# Fitting a helical minibinder to adenosylmethionine decarboxylase

A lone tryptophan stood among the histidines, valines and polar side chains on one β-sheet face of the target, adenosylmethionine decarboxylase from Acidobacteriota. A 91-residue minibinder was modelled with its first two helices lying across this face.

Target sequence: MVIREAPILYSVDLGECEALAALKPEDIIATFASALERAGATVVQTLSHAYPGAGLTSVLVLRESHAVLHTWPETGTVNIDIFSCSTRLKSLEAVNELSRFLGARQVSVQEIPRADGHSAGVPSQPRA

Starting binder sequence: NVAVRGLLSSAESIAEKAERVLRDGSLSREEKLRRLRSYLRFLRALARVARRTERELEPGSEEARQFRRAYREARRRIREVRALIREAAAQ

Co-folded model of the target and the binder:
């Protein structure tokens, strides 16, 4: 088993998504899933909810991690959380692809350490 | 259940981002409120996903209980972010 990097949450906010209001929820989900697979993930399952006027929320279950997508067509905003355990470069590639699909004019990415109980700098007892 | 972990992790992440927004001295009061209100809407959407998924499962099953827990956690974070909104409004 290969332990690569500590888990990183990529917290992404996309703004002024000019194409968003015209897109069907299923096309947004399929595009993000395809972008994640091109970036090296395997999408195992999708749990989604879309309300007219309330946008879409989708949890994309990956083999080793997950991603969450929220859209708000009425404001042209999209929030994406990607929990990455193996490579964060691939996560940003998927974000860039989805951003282009949505026509986003604003992109904000934050990286938040999410190591299992380790992120606060409190060492776990050795397991040795 | 990976989907439940995803819902829980996202709710936690949103709450952490909301705390950071409130403390960000470079943001105006109005920008803080705009971002916090967006986070509240995200949490409400997560709660809806959790509840709908729970309703589609066998009542009382372990999996249904896990989605019920995710729903309750999202609701708790909703209350927390509403409190942060009140705090930001008073700045």
């Amino acid at each position: 088993m290969v332990i690569r990097e500590a888990p990183i949450l990529y917290s992404v906010d996309l703004g002024e998504c000019e194409a968003l209001a015209a897109l069907k929820p299923e096309d947004i989900i399929a595009t993000f899933a395809s972008a994640l697979e091109r970036a090296g993930a395997t999408v195992v399952q999708t749990l989604s909810h879309a309300y007219p006027g309330a946008g879409l929320t989708s949890v994309l279950v990956l083999r080793e991690s997950h991603a969450v997508l929220h859209t708000w067509p009425e404001t042209g905003t999209v929030n994406i959380d990607i929990f990455s355990c193996s490579t964060r470069l691939k996560s940003l590639e998927a974000v860039n692809e989805l951003s282009r699909f949505l026509g986003a004019r604003q992109v904000s990415v934050q990286e938040i350490p999410r190591a299992d109980g380790h992120s606060a700098g409190v060492p776990s007892q050795p397991r040795a | 259940n990976v989907a439940v972990r995803g819902l829980l992790s996202s709710a936690e992440s949103i709450a952490e981002k909301a705390e950071r927004v409130l403390r960000d001295g470079s943001l105006s009061r109005e920008e803080k409120l705009r971002r916090l209100r967006s986070y509240l809407r995200f949490l409400r959407a997560l709660a809806r996903v959790a509840r709908r998924t729970e309703r589609e499962l066998e009542p009382g099953s372990e999996e249904a209980r896990q989605f019920r827990r995710a729903y309750r956690e999202a609701r708790r974070r909703i209350r927390e972010v509403r409190a942060l909104i009140r705090e930001a409004a008073a700045q």

All structures and binding effects described here were computed, and none was measured. Each variant carried a change to the binder and was compared with the baseline, the best design up to that point.

## 1. Ala3Lys

The outcome of Ala3Lys for predicted engagement of the target was a loss. Ala3, in helix 1, had grazed the target's Leu47 and Val61, whereas the variant could not be placed reliably. A long, charged side chain probably suited this nonpolar patch poorly.

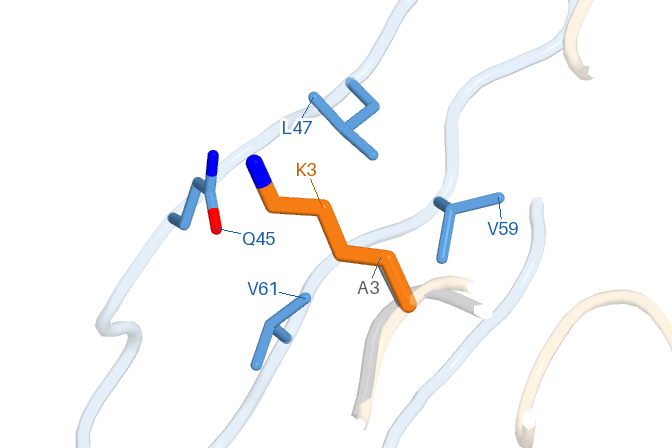
Ala3Lys laid onto the baseline pose near Leu47 and Val61, with the old side chain gray, the new one orange and target residues blue. Throughout, dashed lines are the polar contacts of just the one model drawn; a bond that most other predictions lack is treated as absent in the text.

## 2. Lys17Thr

Lys17Thr pushed predicted binding downward. From helix 1, Lys17 had formed a salt bridge with the target's Asp81 and had rested against Ser11, hydrogen-bonding to it. The variant had no dependable pose, plausibly because threonine lacked both the charge and the reach.

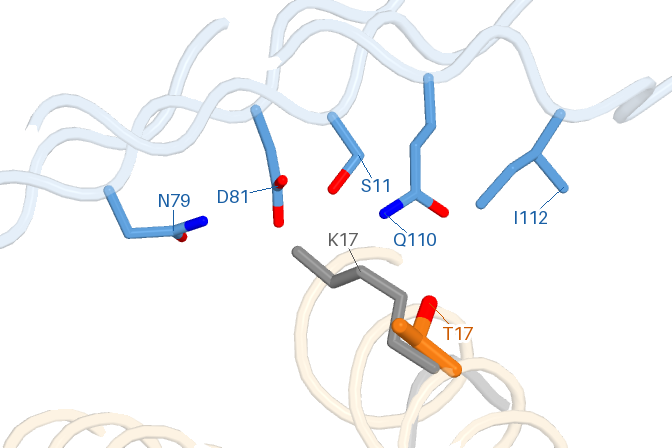
Lys17Thr laid onto the baseline pose near target Ser11, Asn79 and Asp81.

## 3. Arg52Lys

Against the baseline, Arg52Lys was predicted to be about equivalent. Arg52, in helix 2, had packed against and hydrogen-bonded to the target's His49. Lysine bonded instead to the backbone of target Ser48, while binder Thr53 gained packing against target Leu47. The exchange apparently balanced out, and arginine was retained.

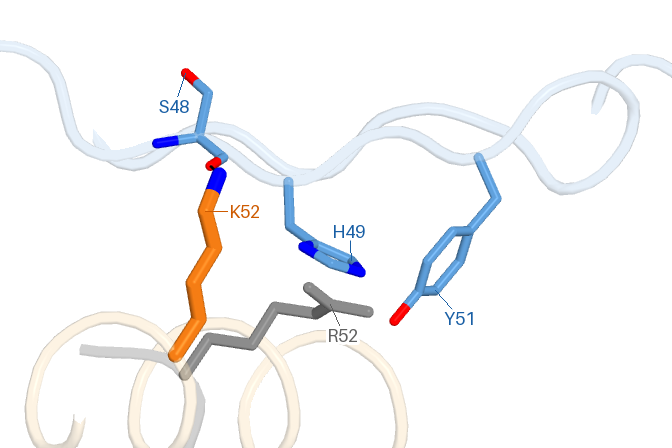
Arg52Lys beside target Ser48, His49 and Tyr51.

## 4. Gly6His

The outcome of Gly6His for modelled binding was a large loss. Gly6, in helix 1, had lightly touched the target's His66, and with histidine no convincing complex emerged. The helix probably passed too close to the sheet to admit a ring.

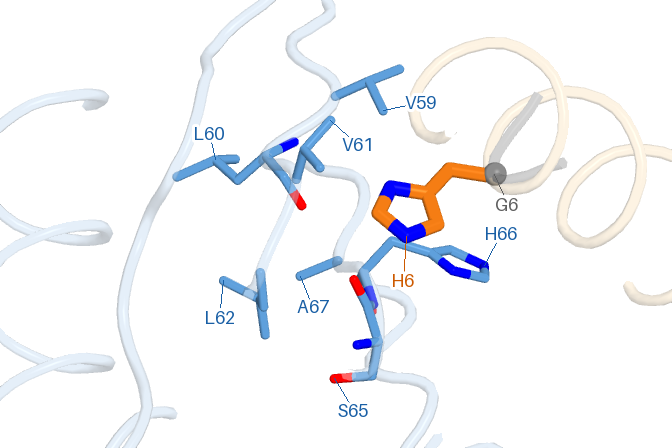
Gly6His laid onto the baseline pose near target Val59, Val61 and His66.

## 5. Phe42Asn

Phe42Asn moved predicted binding upward. Phe42, in helix 2, had packed against the target's His70 and Trp72. Asparagine kept that packing and added hydrogen bonds to both residues and to target Asn79. Histidine and tryptophan rings contain nitrogen, and a compact amide probably satisfied these polar groups as a phenyl ring could not. This variant became the baseline.

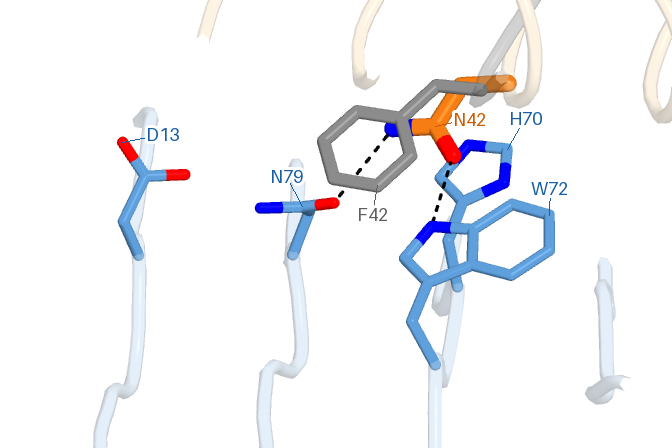
Phe42Asn among target His70, Trp72 and Asn79.

## 6. Ala45Ile

Compared with the new baseline, Ala45Ile was predicted to be far worse. Ala45, in helix 2, had rested on the target's Thr57. Isoleucine also reached target His49 and Tyr51, and binder Arg41 gained packing against Tyr51. The added contacts did not explain the loss, although crowding by the branched side chain was a possibility.

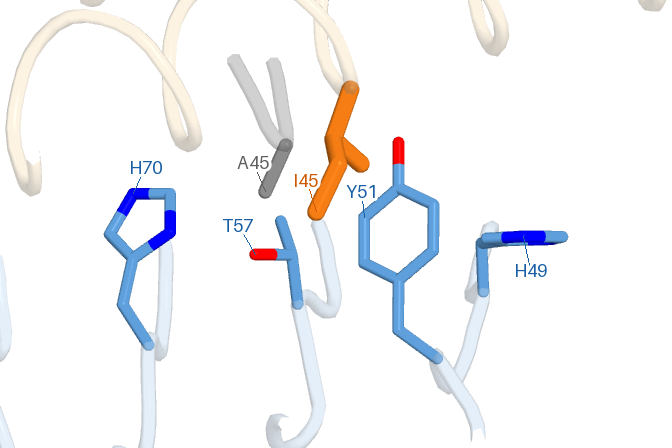
Ala45Ile beside target His49, Tyr51 and Thr57.

## 7. Glu16Asp

The outcome of Glu16Asp for predicted engagement was essentially no change. Glu16, in helix 1, had formed a salt bridge with the target's Arg114 in the starting design but had no persistent partner in this baseline. The shorter aspartate only brushed Arg114. Little seemed to be at stake, and glutamate stayed.

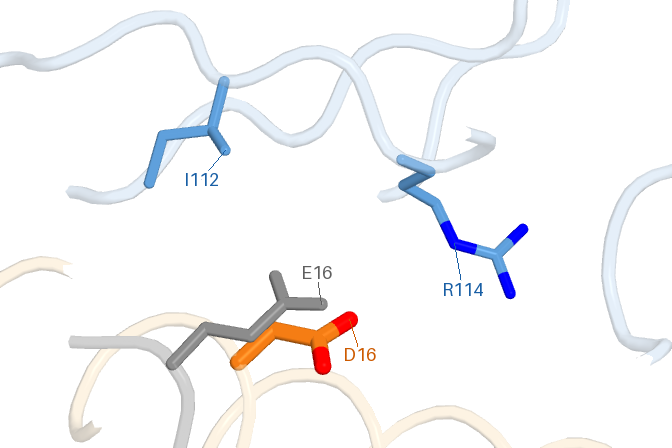
Glu16Asp near target Ile112 and Arg114.

## 8. Ser10Arg

Ser10Arg drove predicted binding sharply downward. Ser10, in helix 1, had skimmed the target's Val68 and Phe83. The variant adopted a different pose, with arginine packing against target Ala22 and hydrogen-bonding to its backbone. The original interface presumably could not house so large a charged group.

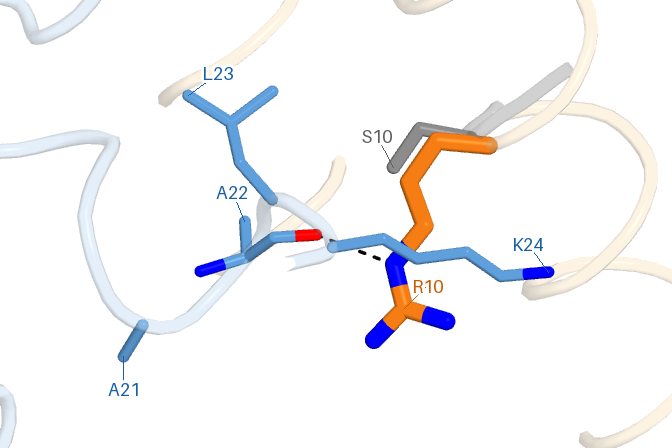
Ser10Arg near target Ala21, Ala22 and Leu23, with the old binder laid onto the new pose.

## 9. Ser9Pro

Relative to the baseline, Ser9Pro was computed to bind far worse. Ser9 had packed against the target's Phe83, but the variant found no trustworthy placement. Proline lacks the backbone amide hydrogen that a helix uses, so it may have distorted helix 1.

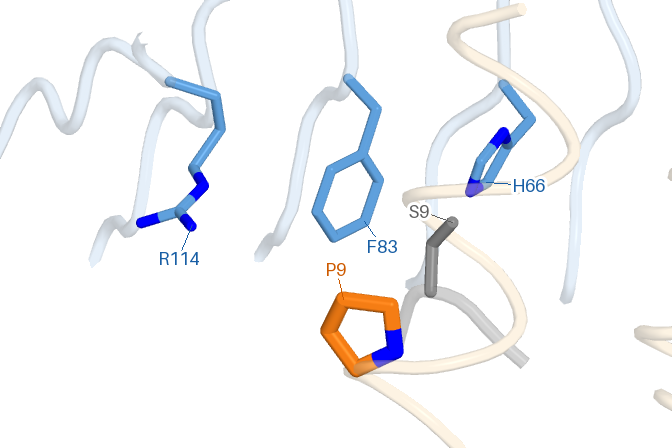
Ser9Pro near target His66, Phe83 and Arg114.

## 10. Asn42Tyr

The outcome of Asn42Tyr for predicted engagement was a large loss. Tyrosine packed against the target's Val68, His70 and Asn79 but gave up asparagine's hydrogen bonds to His70, Trp72 and Asn79. Its hydroxyl probably lay too far out to substitute for the amide. A salt bridge gained between binder Glu12 and target Arg114 did not compensate.

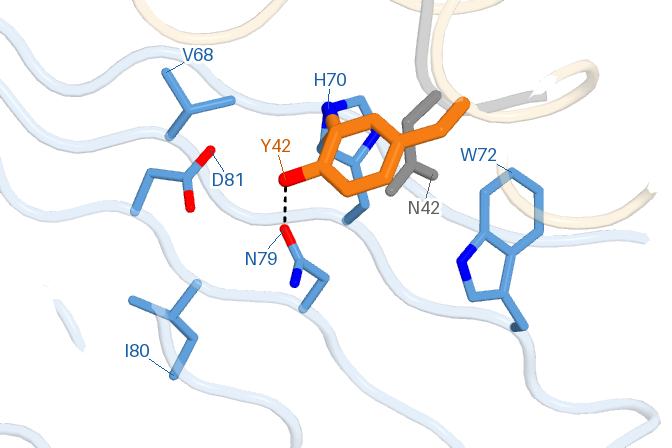
Asn42Tyr among target Val68, His70, Trp72 and Asn79.

## 11. Leu46Lys

Leu46Lys sent modelled binding steeply downward. Leu46, in helix 2, had lain against the target's His70, and with lysine the pose became uncertain. The likely cost was burying a charge where a nonpolar side chain had fitted.

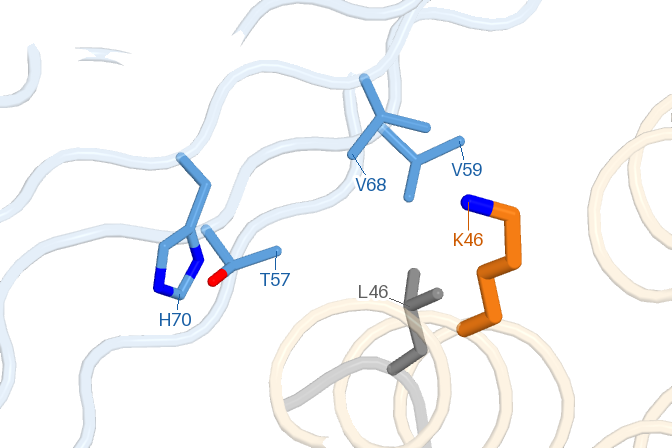
Leu46Lys near target Thr57, Val59, Val68 and His70.

## 12. Asn42Leu

Set against the baseline, Asn42Leu was predicted to be far worse. Leucine kept only the packing against the target's His70, with none of asparagine's hydrogen bonds. The pose shifted, and binder Arg48 lost its packing against target His49. Since leucine and asparagine are similar in shape, the result suggested that the polar amide mattered, beyond simply being smaller than a ring.

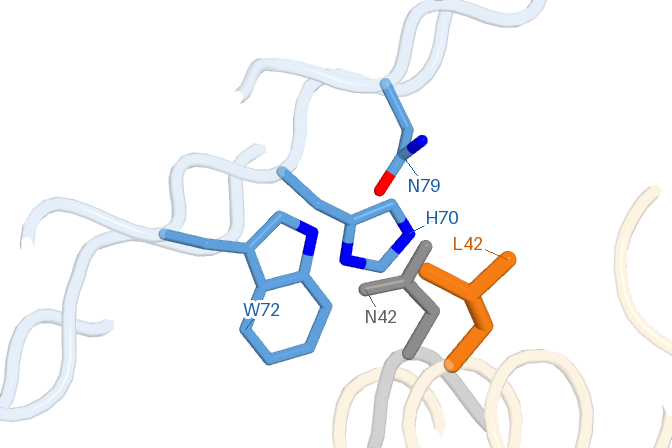
Asn42Leu beside target His70, Trp72 and Asn79.

## 13. Arg41Thr

The outcome of Arg41Thr for computed binding was a heavy loss. Arg41, in helix 2, had lain against the target's Trp72 and formed a salt bridge with Glu74 in the adjoining loop. Threonine, probably too short, made no lasting contact. Binder Asn42 also lost its hydrogen bond to target His70, although binder Glu12 gained a salt bridge with target Arg114.

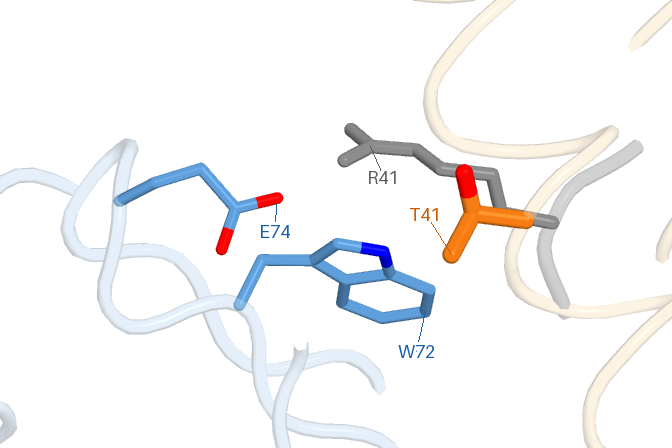
Arg41Thr beside target Trp72 and Glu74.

## 14. Val49Tyr

Val49Tyr pushed predicted binding far downward. Val49, in helix 2, had made a nonpolar contact with the target's Leu47, whereas the variant could not be positioned with confidence. Tyrosine was probably too bulky for the space between helix and sheet.

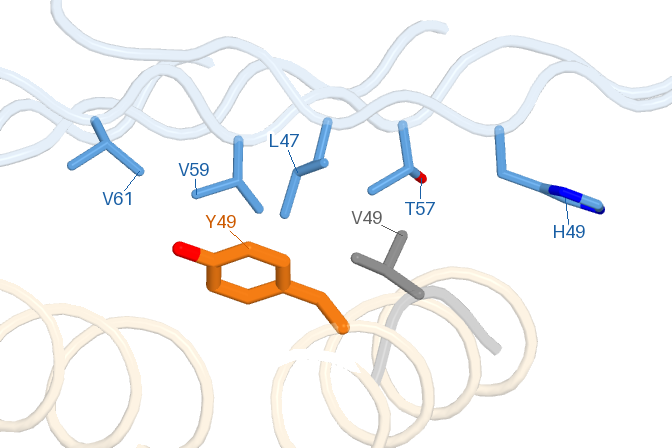
Val49Tyr near target Leu47, His49 and Thr57.

## 15. Val2Ala

Compared with the baseline, Val2Ala was predicted to bind better. Val2, at the start of helix 1, had packed against the target's Val61, which alanine only grazed. Binder Arg52 also lost a hydrogen bond to the backbone of target Ser48. These contacts did not explain the gain, though alanine's greater helix propensity may have contributed. The change was carried forward alongside Phe42Asn.

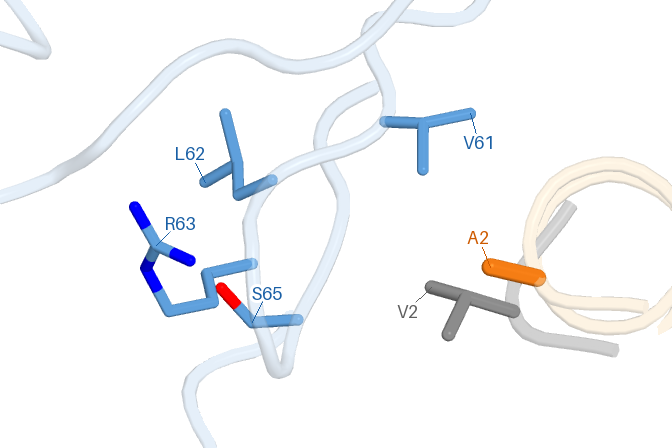
Val2Ala near target Val61, Leu62 and Arg63.

## 16. Ile14Leu

The outcome of Ile14Leu for predicted engagement was an improvement. Ile14, in helix 1, had brushed the target's His70, while leucine had no consistent target contact. Elsewhere, binder Ser10 gained a hydrogen bond to target His66, and binder Val49 and Thr53 lost packing against target His49 and Leu47, respectively. The benefit was probably indirect, perhaps a subtle resettling of the helices. This change was also kept.

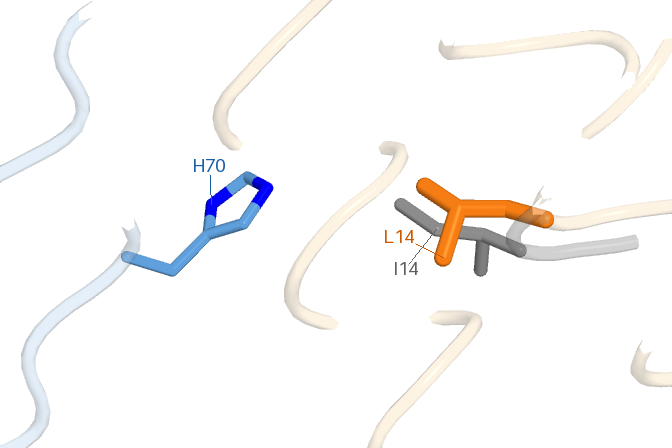
Ile14Leu near target His70.

## The final design

The best design overall was Val2Ala/Ile14Leu/Phe42Asn. It was predicted to bind far better than the starting design, and its interface was modelled with confidence.

Final binder sequence: NAAVRGLLSSAESLAEKAERVLRDGSLSREEKLRRLRSYLRNLRALARVARRTERELEPGSEEARQFRRAYREARRRIREVRALIREAAAQ

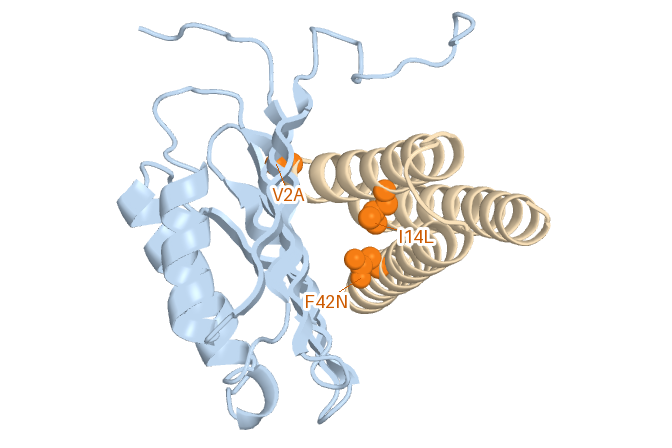
The whole final complex, with the target pale blue, the binder pale orange and the side chains of Val2Ala/Ile14Leu/Phe42Asn as orange spheres.

## What the target wanted from a binder

On helix 2, the predictions favored a compact amide at position 42, which in the final model packed against target His70 and hydrogen-bonded to Trp72 and Asn79. Around it they favored a long, positive Arg41 against target Trp72, a small Ala45 over target Thr57, a nonpolar Leu46 against target His70 and a modestly sized Val49 against target Leu47. Position 52 accepted either arginine or lysine.

On helix 1, they favored small residues close to the sheet: Ala3 against target Leu47, Gly6 and Ser10 hydrogen-bonded to target His66, and alanine at position 2. Lys17 supplied the reach and charge for target Ser11 and Asp81. Leucine was preferred to isoleucine at position 14 without steadily touching the target, and position 16 accepted either acidic residue.

The predictions argued against added bulk at binder positions 6, 10, 45 and 49, lysine at 3 or 46, proline at 9, threonine at 17 or 41, and an aromatic residue or leucine at 42. Overall, they rewarded side chains that matched the local space and polarity more than those that simply touched more of the target.